How does a small protein get a grip on the exposed edge of a beta strand? At this site on excinuclease ABC subunit B from Loktanella, backbone groups that could take hydrogen bonds lay among oily side chains and charged loops, and a binder had to accommodate all three.

The target had this sequence: MRVLAAILLTCAAQPAAAWTFTPDPICKMIQPTETGSITVTYDPATGEYAMMLTRVTDNWVPSDRLTMAFLGARPFQISTDRHVLSDNDTRLTVTDTGFGNVLDGLQFNDVAQVRSGDQTMTIHLAGAAAAVAAFRNCPAPQLS

The starting design, a 73-residue minibinder, read: QEPLTPEERQYREAWDRFWEEYRAYKAANPGYRSDDSFFIQVYSYTGPDGYRYFDFYLGDHFFIRIRIPPPPR

In silico complex, binder last:
């Protein structure tokens, strides 16, 4: 972050209320939602990605499918039956060794809508593109 | 509202048909392992016939195309 970086560092301190990215102890990005939060992690020691969808006012009802709709400039949907509930069913977790479609959906769209049975979670993606770019570059190589 | 939009209804129909086909495929191919992404991906578009098309991918590999009639009106 040189002279343009001073501007980018100021921009990196942009709306902290949107998405936040932290590189330690593992690569993580987080966004609060109206009903809870979404957390996406990458652990470089294991090569594992995880997405955690946490409800704060209620819990997930078990369902055989999780679907996410990405709405915006590059719309598409993804679905899985390999999600796991934990923490008294408040946390829904999906793990994988590759999250390219999740990251593309979050990076290039305006809203993600999660569905599990009759339950939904709306995730606003303002600020997500910058967080995803940092996340994809994590762990960052040391630069001079 | 509680009612689904027509587009939401079409997506749900497409996903239901996909999961039925995918379960049948796995039953017919017992050695099959999904070693790629756990997330199945779908794109949709309107064809020249006015039908909505849903292209499902297992990772980067096209799996099935499902066609659904346009909503009334």
């Amino acid at each position: 972050m040189r002279v343009l970086a001073a501007i980018l560092l100021t921009c990196a301190a942009q709306p902290a209320a949107a998405w936040t990215f932290t590189p330690d102890p593992i690569c993580k990005m987080i966004q609060p939602t109206e009903t809870g939060s979404i957390t996406v992690t990458y652990d470089p020691a294991t090569g594992e990605y995880a997405m955690m969808l946490t409800r704060v006012t209620d819990n997930w009802v078990p369902s055989d499918r999780l679907t996410m709709a990405f709405l915006g400039a590059r719309p598409f949907q993804i679905s899985t039956d390999r999600h796991v509930l934990s923490d008294n069913d408040t946390r829904l977790t999906v793990t994988d060794t590759g999250f390219g479609n999740v990251l593309d959906g979050l990076q290039f769209n305006d809203v993600a809508q999660v569905r599990s049975g009759d339950q939904t979670m709306t995730i606003h993606l303002a600020g997500a593109a910058a967080a995803v770019a940092a996340f994809r570059n994590c762990p960052a190589p040391q630069l001079s | 509202q509680e009612p689904l939009t027509p587009e939401e209804r079409q997506y749900r129909e497409a996903w239901d048909r996909f999961w039925e086909e995918y379960r049948a495929y796995k039953a017919a191919n017992p050695g099959y392992r999904s070693d790629d992404s756990f997330f199945i991906q779908v794109y949709s578009y309107t064809g020249p016939d006015g039908y909505r098309y849903f292209d499902f991918y297992l990772g980067d590999h096209f799996f099935i195309r499902i066609r659904i009639p346009p909503p009334p009106r």

Nothing here was measured: the structures were computed, and the consequences of each mutation were deduced from how a predictive model judged the interface.

At the outset, the binder's first strand paired with target Gln77 and Ser79, its first helix lay across the same stretch, and a loop set Phe39 into a largely hydrophobic patch. Each candidate was built on, and compared with, the best design so far, which I'll call the parent sequence.

The first candidate changed Arg12 to Tyr and Lys26 to Pro in the binder's helix. Arg12 had rested against the target's like-charged Arg115, while Lys26 had grazed target Asp81. The pair was predicted to diminish binding sharply. Tyr12 packed against Arg115 and hydrogen-bonded to it, and Pro26 made no lasting contact. Proline may have disturbed the helix, but either mutation could have been responsible.

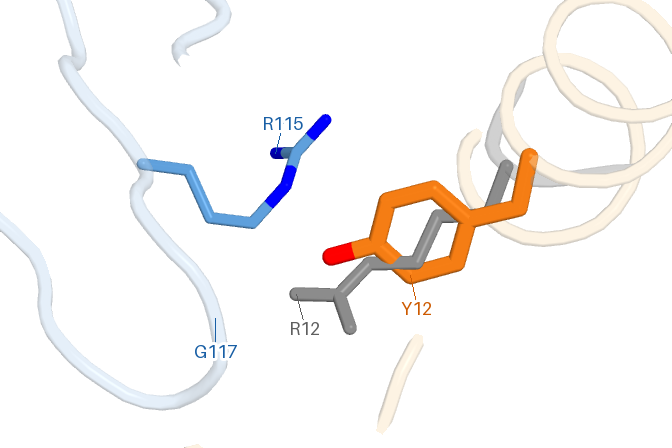
Arg12 to Tyr, with the old side chain in gray, the new one in orange, and target Arg115 and Gly117 in blue. Only one of the repeated predictions is pictured each time, with dashes for its possible hydrogen bonds; the text goes by what most predictions agree on, which may be fewer bonds.

Next, Arg12 to Glu reversed the charge beside target Arg115. This was predicted to be tolerated, without gain, and was not kept. Glu12 formed no salt bridge and merely brushed target Arg65. Among other small rearrangements, binder Ser37 lost its hydrogen bond to target Asp96. Apparently the meeting of the two arginines mattered little on balance.

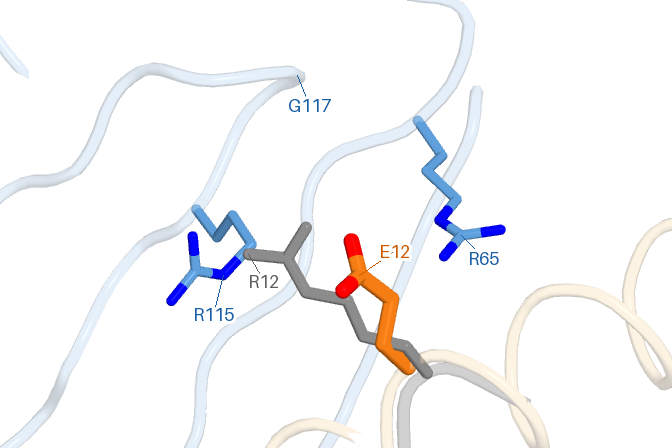
Arg12 to Glu, near target Arg65, Arg115 and Gly117.

Tyr11 to Phe removed the hydroxyl from a helix residue that leaned on target Gln77. The candidate ranked far lower, although Phe11 still touched Gln77. Binder Ser37 again let go of Asp96, but that had just happened without penalty, so the contacts left this drop unexplained.

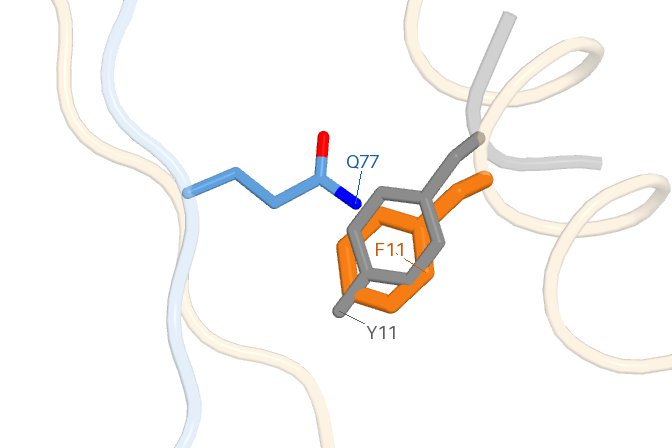
Tyr11 to Phe, beside target Gln77.

On the binder's strand, Val42 to Phe enlarged a residue that met target Gln77 through both a backbone hydrogen bond and its side chain. This was expected to be a much weaker binder, and it could not be placed reliably on the target. The ring probably crowded the paired strands.

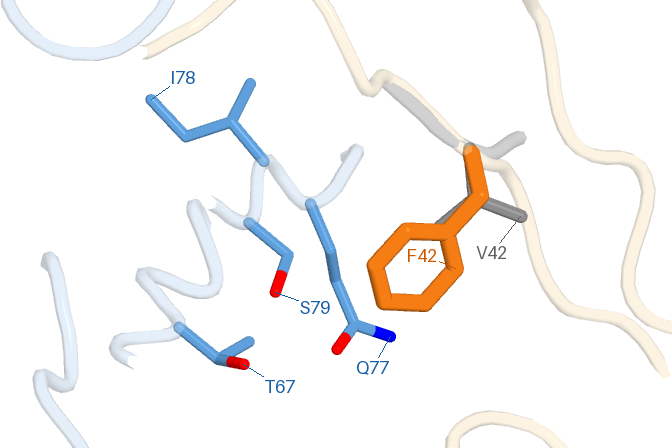
Val42 to Phe, with target Thr67, Gln77, Ile78 and Ser79.

Another candidate combined Trp15 to Arg with Trp19 to Met. From the helix, Trp15 had covered target Thr67 and Gln77 through Ser79, hydrogen-bonding to Gln77, while Trp19 had covered Arg65 and Ser79 through Asp81. The combination was predicted to be severely damaging. No convincing complex emerged, plausibly because flexible side chains could not replace those broad rings.

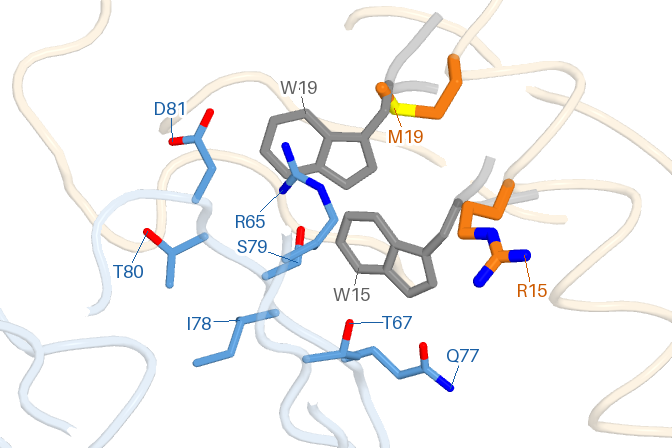
Trp15 to Arg and Trp19 to Met, with target Arg65, Thr67 and Gln77 through Asp81.

What about a smaller ring over the target strand? Trp15 to His came with Ser37 to Asp, at the loop residue that hydrogen-bonded to target Asp96. This candidate was predicted to bind far more weakly, and its position was uncertain. Lost ring surface, repulsion between aspartates, or both could have accounted for it.

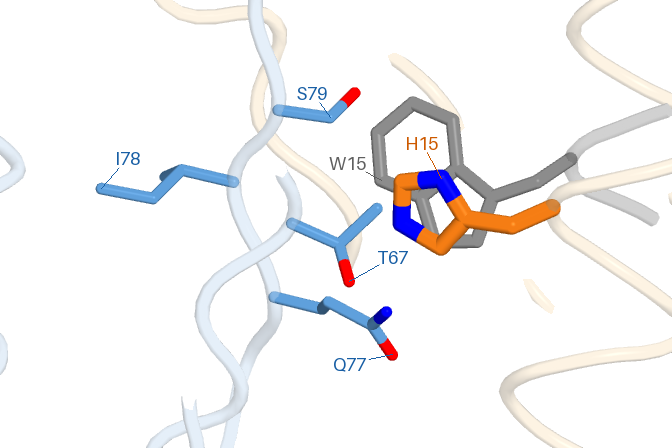
Trp15 to His, with target Thr67 and Gln77 through Ser79.

Glu8 to Pro altered a helix position that only skimmed target Gln113. It ranked lower. Pro8 had no stable partner, and binder Ser37 and Phe38 lost hydrogen bonds to target Asp96, though Phe38 gained packing against target Val94 and Phe99. Perhaps proline, which lacks a backbone amide hydrogen, changed how the helix sat.

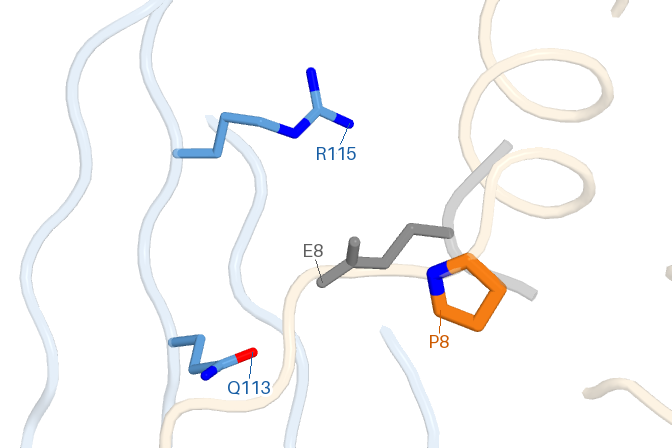
Glu8 to Pro, near target Gln113 and Arg115.

Then came Arg12 to Trp, beside target Arg115, together with Gln41 to Asp. From the binder's strand, Gln41 had lain against target Phe76 and Ile78 and hydrogen-bonded to Asn101. These mutations were predicted to diminish binding greatly, leaving no trustworthy arrangement to inspect. A carboxylate against hydrophobic residues could have been costly, as could the bulky tryptophan.

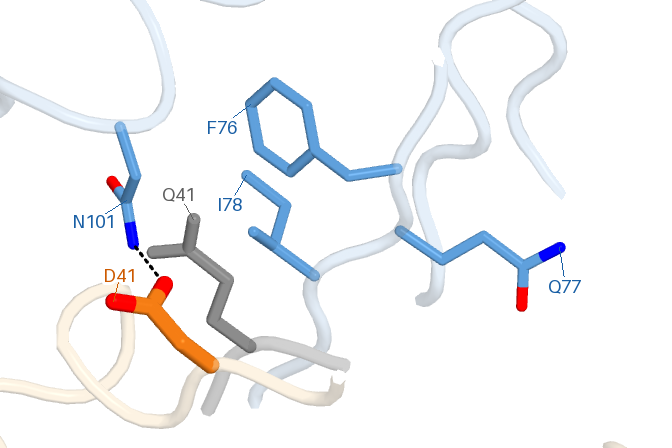
Gln41 to Asp, among target Phe76, Gln77, Ile78 and Asn101.

Glu8 to Leu, at the fringe near target Gln113, was paired with Phe38 to Trp. In the binder's loop, Phe38 had touched target Arg82 and Asp96, with backbone hydrogen bonds to Thr80 and Asp96. The result was expected to be a weaker binder. Leu8 made only glancing contacts, and Trp38 retained just the bond to Asp96, suggesting that the larger ring fitted poorly.

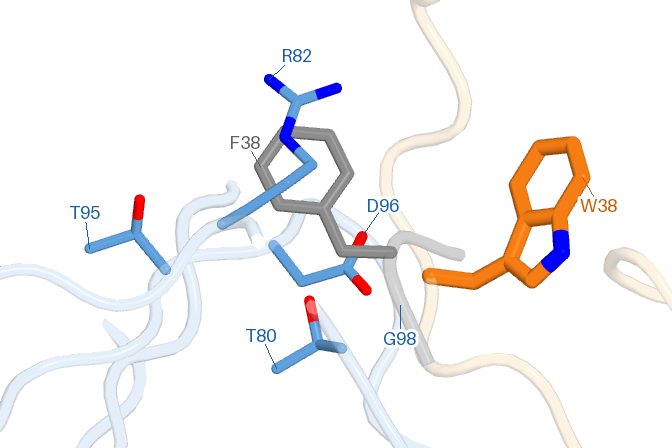
Phe38 to Trp, with target Thr80, Arg82 and Asp96.

Trp15 to Leu and Phe38 to His changed both the helix's cover over the target strand and the loop's contact with target Arg82 and Asp96. This candidate ranked much lower and found no dependable placement. Every candidate lacking Trp15 had now fared badly, which hinted at its importance, though it was never mutated alone.

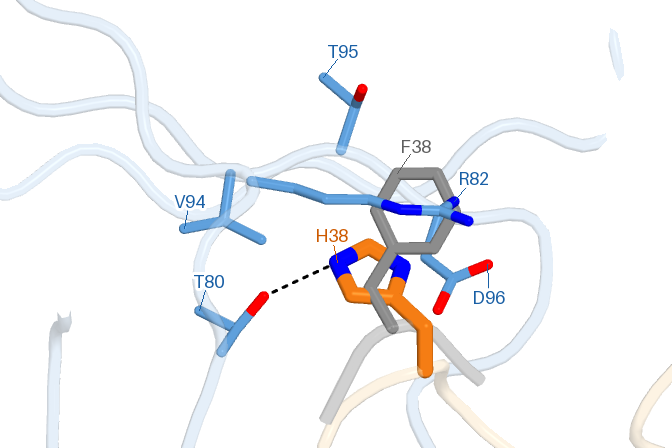
Phe38 to His, with target Thr80, Arg82, Val94 and Asp96.

Ser34 to Glu and Ile40 to Trp replaced binder residues that made backbone hydrogen bonds, to target Arg82 and Ser79 respectively. The pair was predicted to be tolerated, and the starting design remained the parent sequence. Glu34 formed a salt bridge with Arg82, perhaps too exposed to add much. Trp40 kept the strand pairing, which presumably asked little of its side chain.

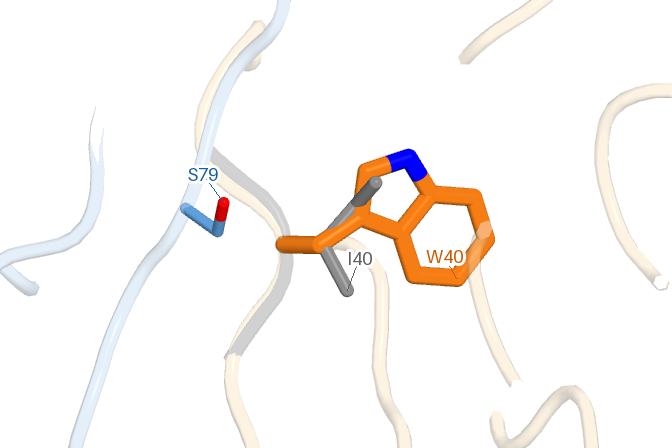
Ile40 to Trp, beside target Ser79.

Phe38 to Pro put a small, rigid ring where the loop met target Thr80, Arg82 and Asp96. This was predicted to boost binding, and the candidate became the parent sequence. Pro38 gave up the hydrogen bond to Asp96, kept the other contacts and added packing against target Val94. A compact aliphatic residue seemed to suit this spot, and proline may also have steadied the loop.

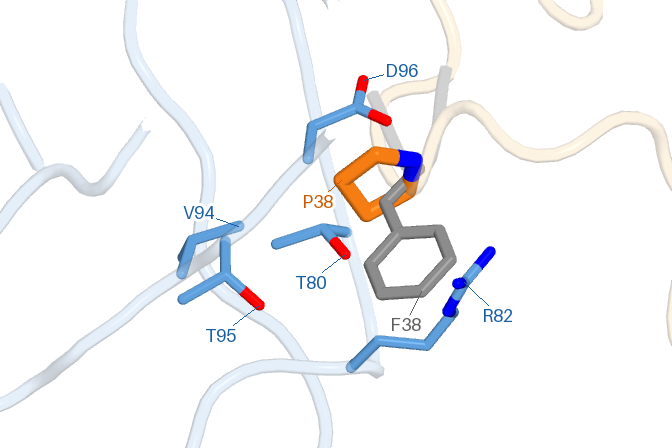
Phe38 to Pro, among target Thr80, Arg82, Val94 and Asp96.

On that background, Arg12 to Gln removed the charge near target Arg115, and Ile40 to Arg added one where the backbone paired with target Ser79. The ranking hardly moved, so neither was retained. Gln12 lost regular contact with the target, Arg40 preserved the pairing, and the loop traded a few partners. Again, both positions appeared fairly permissive.

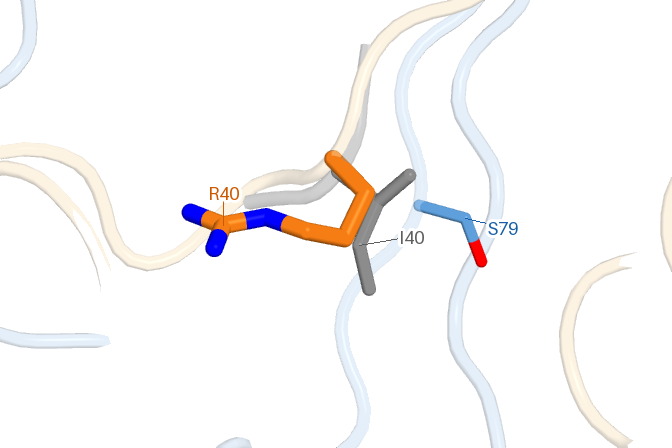
Ile40 to Arg, beside target Ser79.

Tyr11 to Trp and Val42 to Ala changed two binder residues that both pressed against target Gln77. This candidate was predicted to bind more tightly and took over as the parent sequence. Trp11 still lay on Gln77, while Ala42 kept only its backbone hydrogen bond. Shrinking one side chain may have made room for enlarging the other.

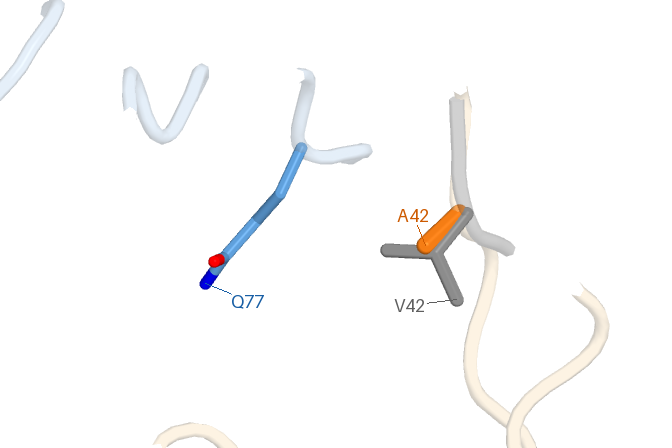
Val42 to Ala, next to target Gln77.

Ala42 to Val then restored the original residue at that backbone link to target Gln77, leaving Trp11 in place. The reversal was predicted to be strongly damaging. Val42 held the hydrogen bond but did not recover its earlier packing. Alanine therefore mattered alongside Trp11, probably for reasons of space, although Trp11's own contribution remained unclear.

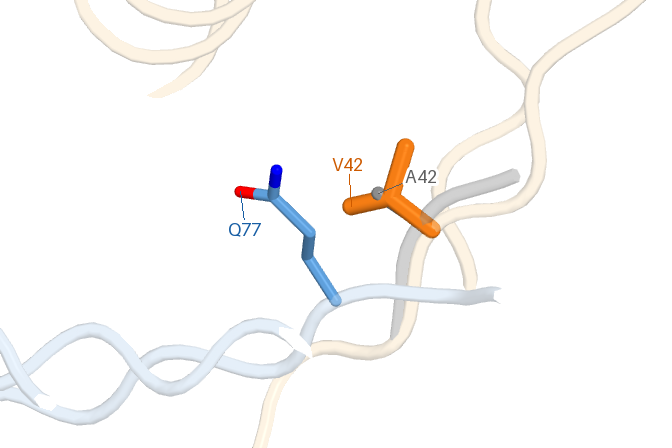
Ala42 to Val, next to target Gln77.

Ser34 to Thr, at a loop residue now in faint contact with target Arg82, accompanied Ala42 to Trp, opposite target Gln77. The candidate ranked far lower. Thr34 had no persistent contact, while Trp42 kept the backbone bond, packed against target Gln77 and Ile78, and hydrogen-bonded to Ser79. However, the binder shifted, and its Trp11 and Arg12 lost their target partners. The added bulk seemed to have displaced the helix.

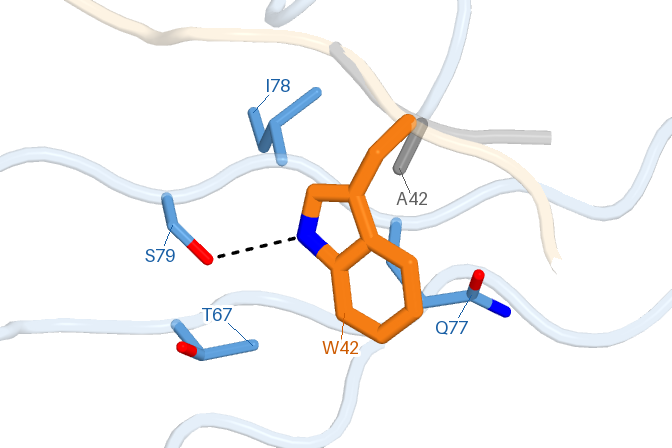
Ala42 to Trp, with target Thr67, Gln77, Ile78 and Ser79.

Asp36 to Gln and Pro38 to Ile both fell in the binder's loop, where Asp36 had grazed target Arg82 and Pro38 had nestled against Arg82, Val94 and Asp96. They were predicted to be tolerated but brought no advantage, and the parent sequence stood. Gln36 had no regular partner. Ile38 kept proline's contacts and regained the backbone bond to Asp96, suggesting that another aliphatic residue could serve here.

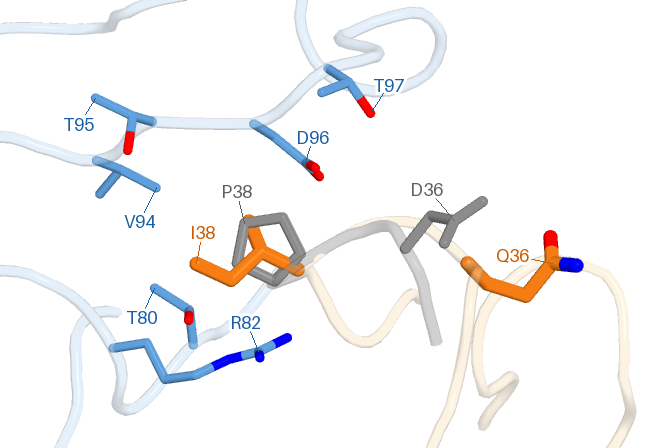
Pro38 to Ile and Asp36 to Gln, with target Thr80, Arg82, Val94 and Asp96.

The best design thus carried Tyr11 to Trp, Phe38 to Pro and Val42 to Ala. It ranked far higher than the start, and its interface was predicted with confidence.

Its sequence was: QEPLTPEERQWREAWDRFWEEYRAYKAANPGYRSDDSPFIQAYSYTGPDGYRYFDFYLGDHFFIRIRIPPPPR

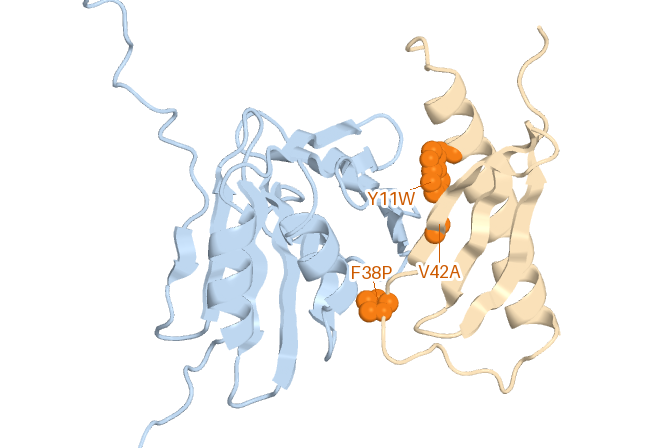
The final complex, with the target in pale blue, the binder in pale orange and the side chains that differ from the start as orange spheres.

So what did this target want? The predictions favored a binder strand whose backbone paired with target Ser79 and Gln77 through positions 40 and 42. Position 40 accepted very different side chains, whereas 42 did best as alanine, with tryptophan at 11. They also favored keeping the broad rings of binder Trp15 and Trp19 over the target strand, and an aliphatic residue, proline or possibly isoleucine, at 38.

Binder Phe39 in the hydrophobic patch and Tyr43 against target Phe76 were never varied, so their value rested on the modelled structure alone. Gln41 stayed against target Ile78, and at the rim, binder Asp16, Arg23 and Lys26 formed predicted salt bridges with target Arg65, Asp64 and Asp81 respectively.

The predictions argued against bulk at 42, phenylalanine at 11 and proline in the helix. Less certainly, because those mutations came in pairs, they also argued against aspartate at 37 or 41, tryptophan or histidine at 38, and aromatic rings at 12.